Substitutions in a minibinder against a TnsA endonuclease N-terminal domain-containing protein

The target was a TnsA endonuclease N-terminal domain-containing protein from Microbacterium.

Target sequence: MWCESQFERDELMWLDYGGQAERVWSQPFGVVFGVRSPMAGHWHVPDFLLQMSDGSYAVRDVRPEELIDEYAQLQFDETARVSATLGWQYQVLSGHSLHATRVVEWLSASRHDRCRPPAAVKDRILEAATLGKTRRELCELASPDCPPLACAWIDNLAWRRLLELDLSAVFNSNTLLTTAHRERTDAIGV

Starting binder sequence: MVEKFAKKNKVLKLPDDTYLIQNPGVNYILPKYFKEKKLSKEEQEKKREELYKIMEEKAKELEKKQ

The predicted pose of the binder on its target:
């Protein structure tokens, strides 16, 4: 019960980190399957409805793979069929690695606007990290007189994915951060 | 469709007699913004019971149609 709630909170964090969802509804509606369905008279409440940045809609269920039995699989299959008739994407997500989730969770502590570096400092950090630098080196560059003061700035840029990292590696002062490659392929001028 | 469903209809009937039923306690979450609507645990449980009652009623209607 609370494990499912934690699993959903983790997925919400990952959606925020991913940056493609504009609106999210938790447990948005129930589906009661019709008479022609093998699930006729059964029902399901999807975990999430998303409005994506391109305006499309997606339905998500989050379930650890070991908890997907025959009943759940049929339920998900019928939810997918209903979603497709409505023009909605559907996907069952079985979670992310525990380690990567903890790293993203750490970065999320610095997601707030107050953690953003000043523009000139941001530009220096991103220029310096084009071929990769450690988190410590970037903190020292950003605030030479008091490097720990810059930790939130560096973590903020990593949260926003302006600095990229290997989420499978240990996250600490030696973490390698590299400036993200940015192309105008999906940019929105809002 | 989804906007009409969210704004105007509590229950949407699809051509194959599948029903979509709005959760009266739905939480709107904006991952890029700080707007959160939170119900107490007690309120969430009460609203969940309302949703399940409606789904059970629709399931019974489908059984009558065989």
């Amino acid at each position: 019960m609370w494990c499912e709630s934690q699993f959903e909170r983790d997925e919400l964090m990952w959606l925020d980190y991913g940056g493609q969802a504009e609106r999210v509804w938790s447990q948005p509606f129930g589906v009661v399957f019709g008479v022609r369905s093998p699930m006729a008279g059964h029902w399901h409440v999807p975990d999430f409805l998303l409005q994506m940045s391109d305006g499309s809609y997606a339905v998500r269920d989050v379930r650890p793979e070991e908890l997907i039995d025959e009943y759940a699989q049929l339920q998900f299959d019928e939810t997918a069929r209903v979603s497709a008739t409505l023009g909605w994407q559907y996907q069952v997500l079985s979670g992310h690695s525990l380690h990567a989730t903890r790293v993203v969770e750490w970065l999320s502590a610095s997601r707030h606007d107050r953690c953003r570096p000043p523009a000139a400092v941001k530009d220096r950090i991103l220029e310096a990290a084009t071929l990769g630098k450690t988190r410590r080196e970037l903190c020292e560059l950003a605030s030479p007189d008091c490097p720990p003061l810059a930790c939130a700035w560096i973590d903020n840029l990593a949260w926003r994915r302006l600095l990229e990292l290997d989420l499978s590696a240990v996250f600490n002062s030696n973490t390698l951060l590299t400036t993200a490659h940015r192309e105008r392929t999906d940019a929105i001028g809002v | 469709m989804v906007e009409k469903f969210a704004k105007k209809n509590k229950v949407l009937k699809l051509p194959d007699d599948t029903y979509l039923i709005q959760n009266p306690g739905v939480n709107y979450i904006l991952p890029k913004y700080f707007k959160e609507k939170k119900l107490s645990k007690e309120e969430q449980e009460k609203k969940r019971e309302e949703l399940y009652k409606i789904m059970e009623e629709k399931a019974k209607e489908l059984e009558k149609k065989q």

All structures, and the binding outcomes judged from them, were computed rather than measured.

The first trial made the substitution Y28→H in a binder loop, where the tyrosine had rested against target W25. The predicted influence on binding was neutral, and the starting design remained the parent. Histidine kept that contact and added a hydrogen bond to W25, suggesting that either aromatic ring could serve.

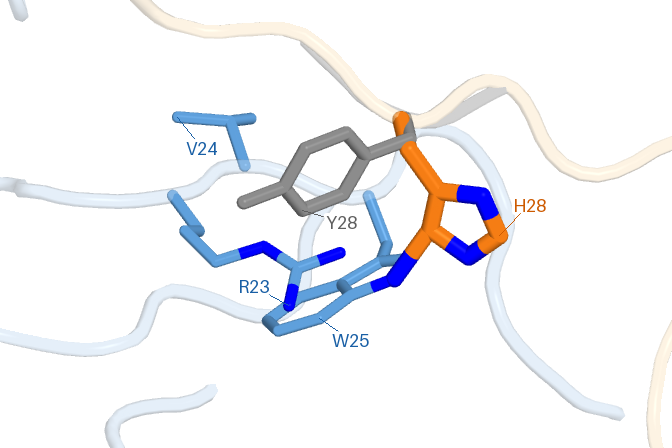
Binder Y28→H beside target R23, V24 and W25, with the old side chain gray, the new one orange and target residues blue. Throughout, dashed lines are the polar contacts of just the one model drawn; only those that persist from model to model count as bonds in the text.

N9→E altered a binder loop residue with no stable target contact. In predicted binding, variant and parent tied. Although binder F34 gained a contact with target D16, the glutamate itself found no partner, which may explain why its charge mattered little.

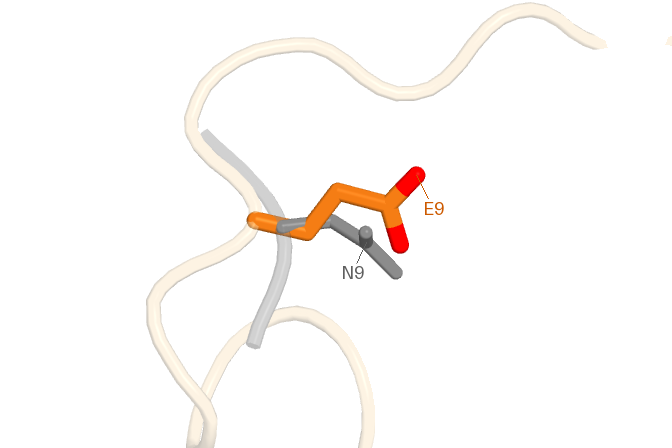
Binder N9→E, with no target residue close enough to draw.

L14→I lay in the binder's first strand, where leucine grazed target V82 and L86. The modelled interface became neither stronger nor weaker. Isoleucine, similar in size and hydrophobicity, grazed the same pair, and the nearby binder D16 traded its salt bridge to target R81 for contacts with target V35 and R36.

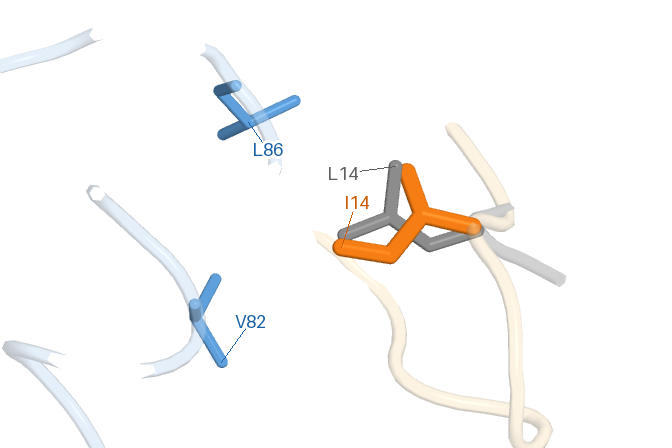
Binder L14→I near target V82 and L86.

V2→S replaced a binder loop valine that lay against target Y57 and W88. The variant was expected to equal the parent in binding. Serine lost Y57 but stayed against W88 and hydrogen-bonded to it, perhaps offsetting the reduced nonpolar contact.

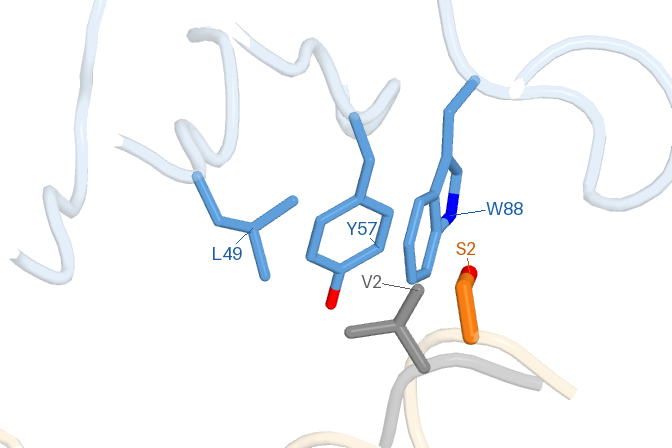
Binder V2→S with target L49, Y57 and W88.

T18→I, in the binder's second strand, removed a threonine that touched target V82 and hydrogen-bonded to the backbone of target G34. This nonpolar substitution left predicted binding as it was. Isoleucine retained only the V82 contact, so the hydrogen bond was apparently dispensable or compensated by neighbouring changes.

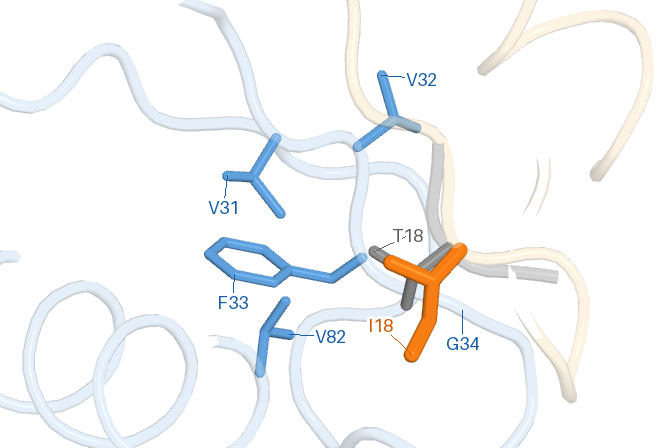
Binder T18→I with target V32, F33, G34 and V82.

D17→N neutralized a binder loop residue that brushed target V32, G34 and V35. It had no appreciable influence on computed binding. Asparagine still brushed V32 and G34, implying that the charge contributed little at this peripheral position.

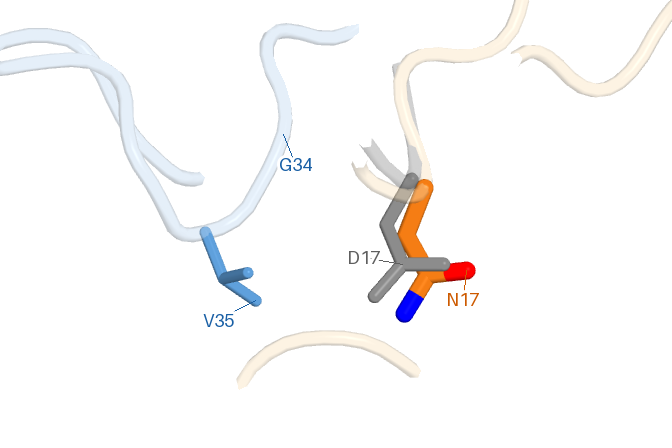
Binder D17→N near target G34 and V35.

L30→A shortened a binder loop side chain that leaned on target R23. The predicted comparison with the parent was a draw. Alanine made no lasting target contact, so the leucine's packing had probably added little.

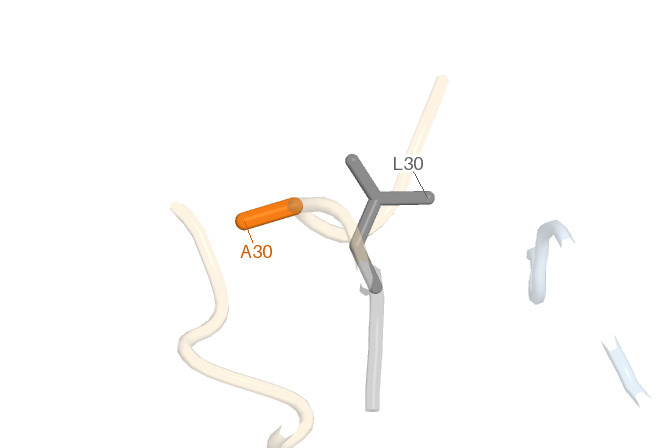
Binder L30→A, with the old binder overlaid on the new pose and no target residue within drawing range.

E3→H changed a binder loop residue in marginal contact with target Q51 and Y57. The interface was predicted to be about as strong as before, and the starting design was still the parent. Histidine lost those marginal contacts, which presumably carried little weight, while binder Y52 came to touch target V45.

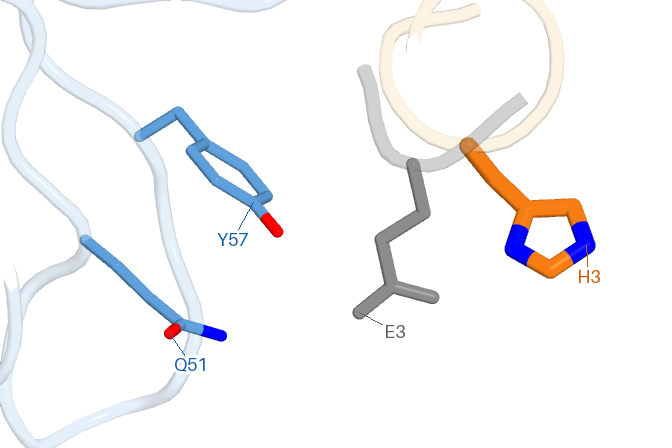
Binder E3→H with target Q51 and Y57.

K32→R replaced a binder loop lysine that had no steady partner on the target. The variant was expected to surpass the parent in binding by a wide margin, and became the new parent. Arginine formed a salt bridge with target E22, and the pose shifted. Binder I21 now touched target V32, binder P31 met target E22, and binder K47 made a backbone hydrogen bond to target W25, while binder V2 left target Y57 and W88. Since the charge was unchanged, the gain plausibly came from arginine's longer reach and broad guanidinium group, together with the accompanying rearrangement.

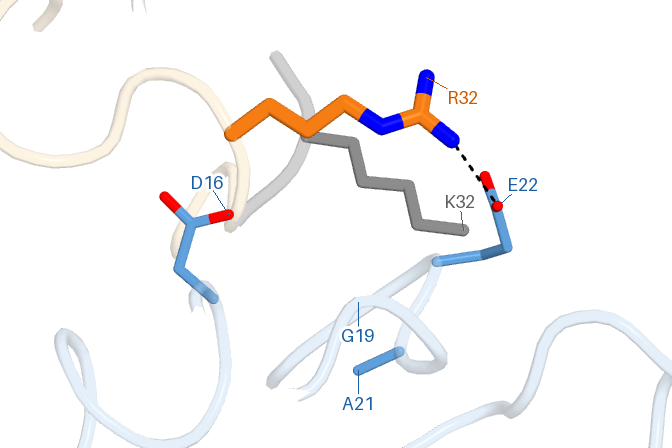
Binder K32→R with target D16, G19, A21 and E22.

I29→E introduced a charge where a binder loop isoleucine had packed against target L12, V24 and S26 and paired its backbone with V24. This acidic substitution weakened predicted binding and was discarded. Glutamate held no stable contact, the pose moved, and the backbone hydrogen bond between binder N27 and target S26 disappeared. A carboxylate is costly to strip of water and was probably ill suited to this largely nonpolar patch.

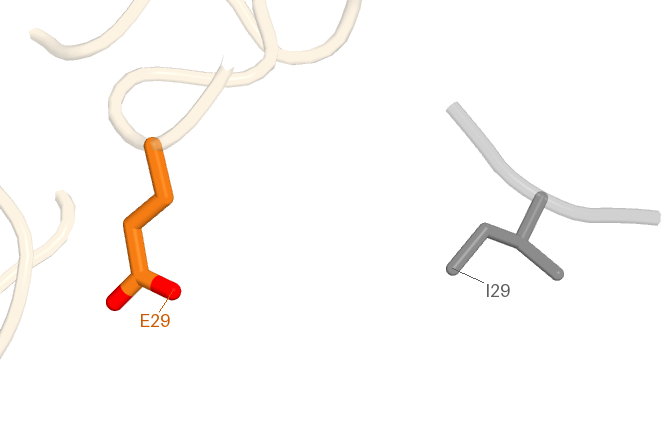
Binder I29→E, with the old binder overlaid on the new pose and no target residue near enough to show.

Y28→R returned to the binder loop tyrosine, which now lay along target R23, V24 and W25. The substitution was predicted to disfavor binding strongly and was not kept. Arginine only skimmed target S26 and Q27, and binder I29 lost its backbone hydrogen bond to target V24. Because histidine had been tolerated, albeit in the earlier parent, the position appeared to prefer an aromatic ring against W25.

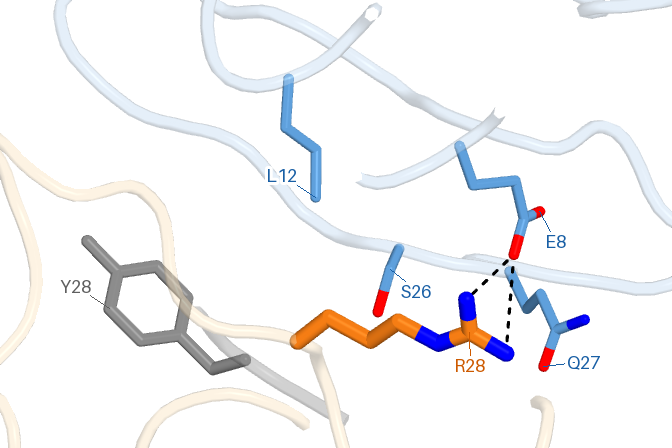
Binder Y28→R with target E8, L12, S26 and Q27, the old binder overlaid on the new pose.

E50→W replaced a glutamate in the binder helix that formed a salt bridge with target R23. The predicted advantage went to the parent. Tryptophan made no persistent target contact, and in the shifted pose binder I21 lost its packing on target V32. The bulky ring apparently offered nothing in place of the charge pair.

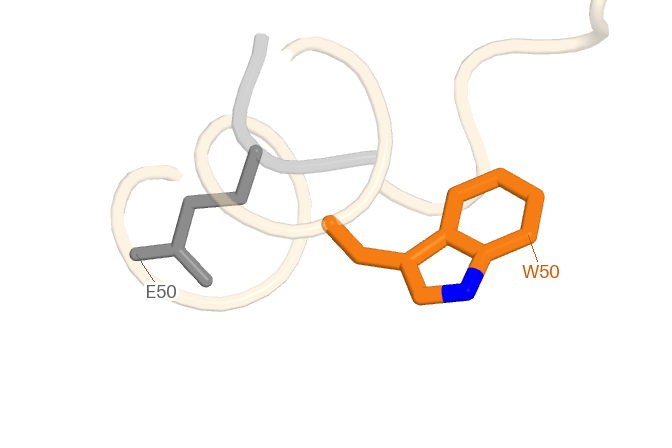
Binder E50→W, with the old binder superimposed on the new pose and no target residue in drawing range.

R32→E reversed the charge of the binder loop residue paired with target E22. The modelled interface became weaker, so the arginine was retained. Glutamate found no partner, the pose changed, and binder V26 left target W25 and P28. Loss of the salt bridge, perhaps with repulsion from target E22 and D16, was the likely cause.

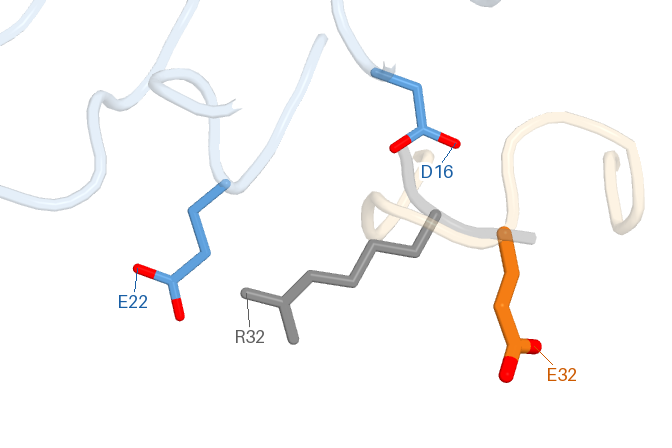
Binder R32→E with target D16 and E22.

D16→G removed a binder loop side chain that formed a salt bridge with target R81. The variant was expected to bind better than the parent and replaced it. Glycine only lightly touched target G34 and R36, but binder P15 settled against target T85, while binder P31 left target E22. The contacts did not clearly explain the gain, though glycine's backbone freedom may have let the adjoining strand fit more closely. The same bridge had been lost without predicted cost under L14→I and T18→I.

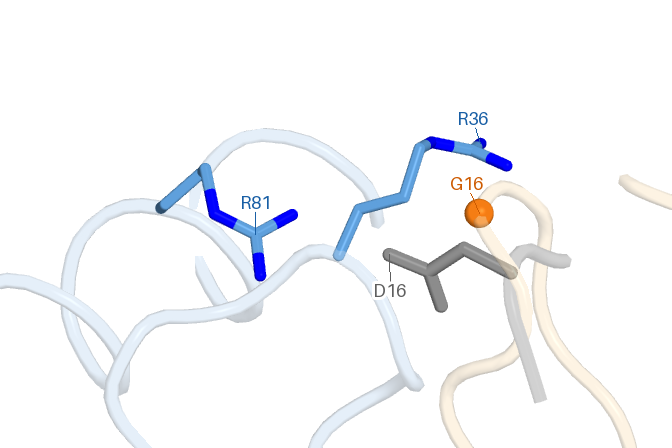
Binder D16→G with target R36 and R81.

E50→R placed a positive charge at the binder helix position paired with target R23. This reversal greatly weakened predicted binding and was not carried forward. Arginine had no steady contact, and as the pose shifted, binder P15 and L20 lost target T85 and L86, respectively. Repulsion from R23 may have contributed, and both replacements of E50 pointed to the value of its salt bridge.

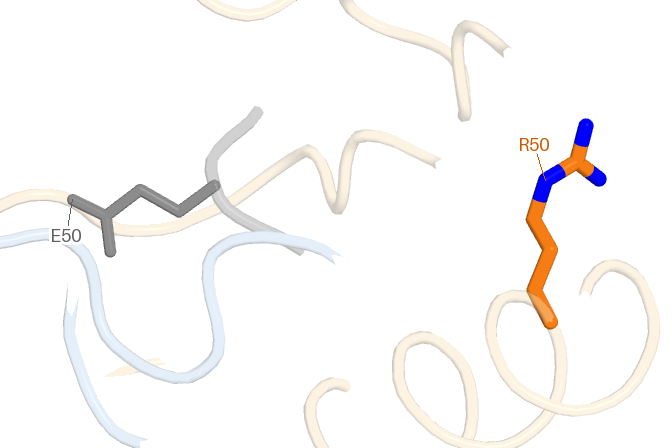
Binder E50→R, with the old binder overlaid on the new pose and no target residue close enough to draw.

M55→A truncated a methionine in the binder helix that rested on target F29. The substitution was predicted to disfavor binding severely, and the parent was retained. In the altered pose, alanine touched target W43 instead, binder L20 left target L86, and binder Y28 left target R23. The long nonpolar side chain had probably helped to seat the helix on F29.

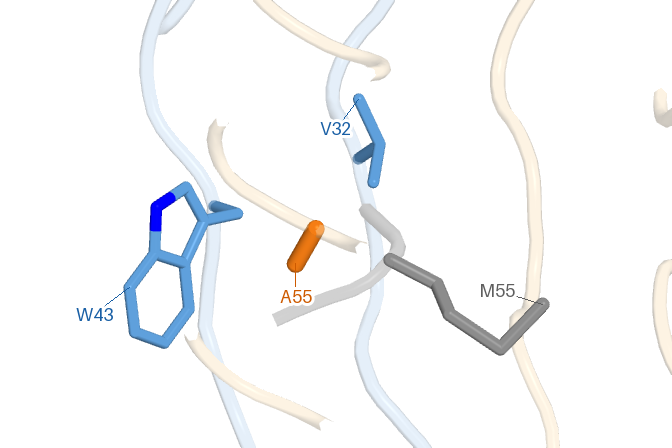
Binder M55→A with target V32 and W43, the old binder superimposed on the new pose.

The best design overall carried K32→R and D16→G. It was predicted to bind far better than the starting design, and its interface was modelled with confidence.

Final binder sequence: MVEKFAKKNKVLKLPGDTYLIQNPGVNYILPRYFKEKKLSKEEQEKKREELYKIMEEKAKELEKKQ

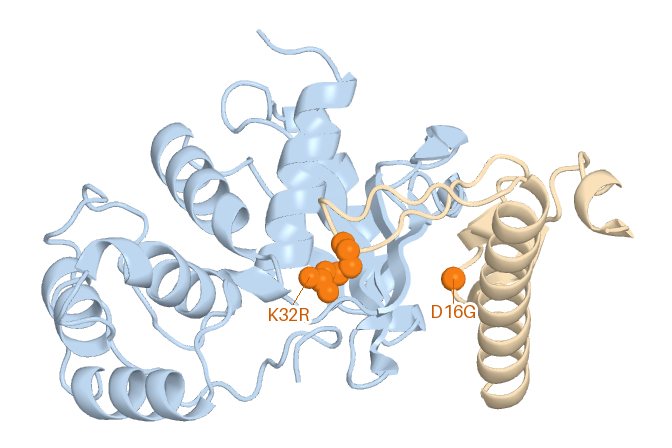
The final complex, with the target pale blue, the binder pale orange and the substitutions D16→G and K32→R as orange spheres.

Taken together, the predictions favored a binder whose Y19, I21, N27 and I29 paired backbone to backbone with target V32, G30, S26 and V24, respectively. Around this frame they favored an aromatic ring at binder position 28 against target W25, a hydrophobic side chain at 29 against target L12, V24 and F48, and a long nonpolar one at 55 against target F29. Binder L20, L51, I54 and L62 added nonpolar packing but were never varied.

The predictions also favored glycine at binder position 16, glutamate at 50 opposite target R23, and arginine at 32, which first bridged to target E22 and in the final model lay against target D16. The changes they disfavored were arginine at binder position 28, glutamate at 29 or 32, tryptophan or arginine at 50, and truncation at 55.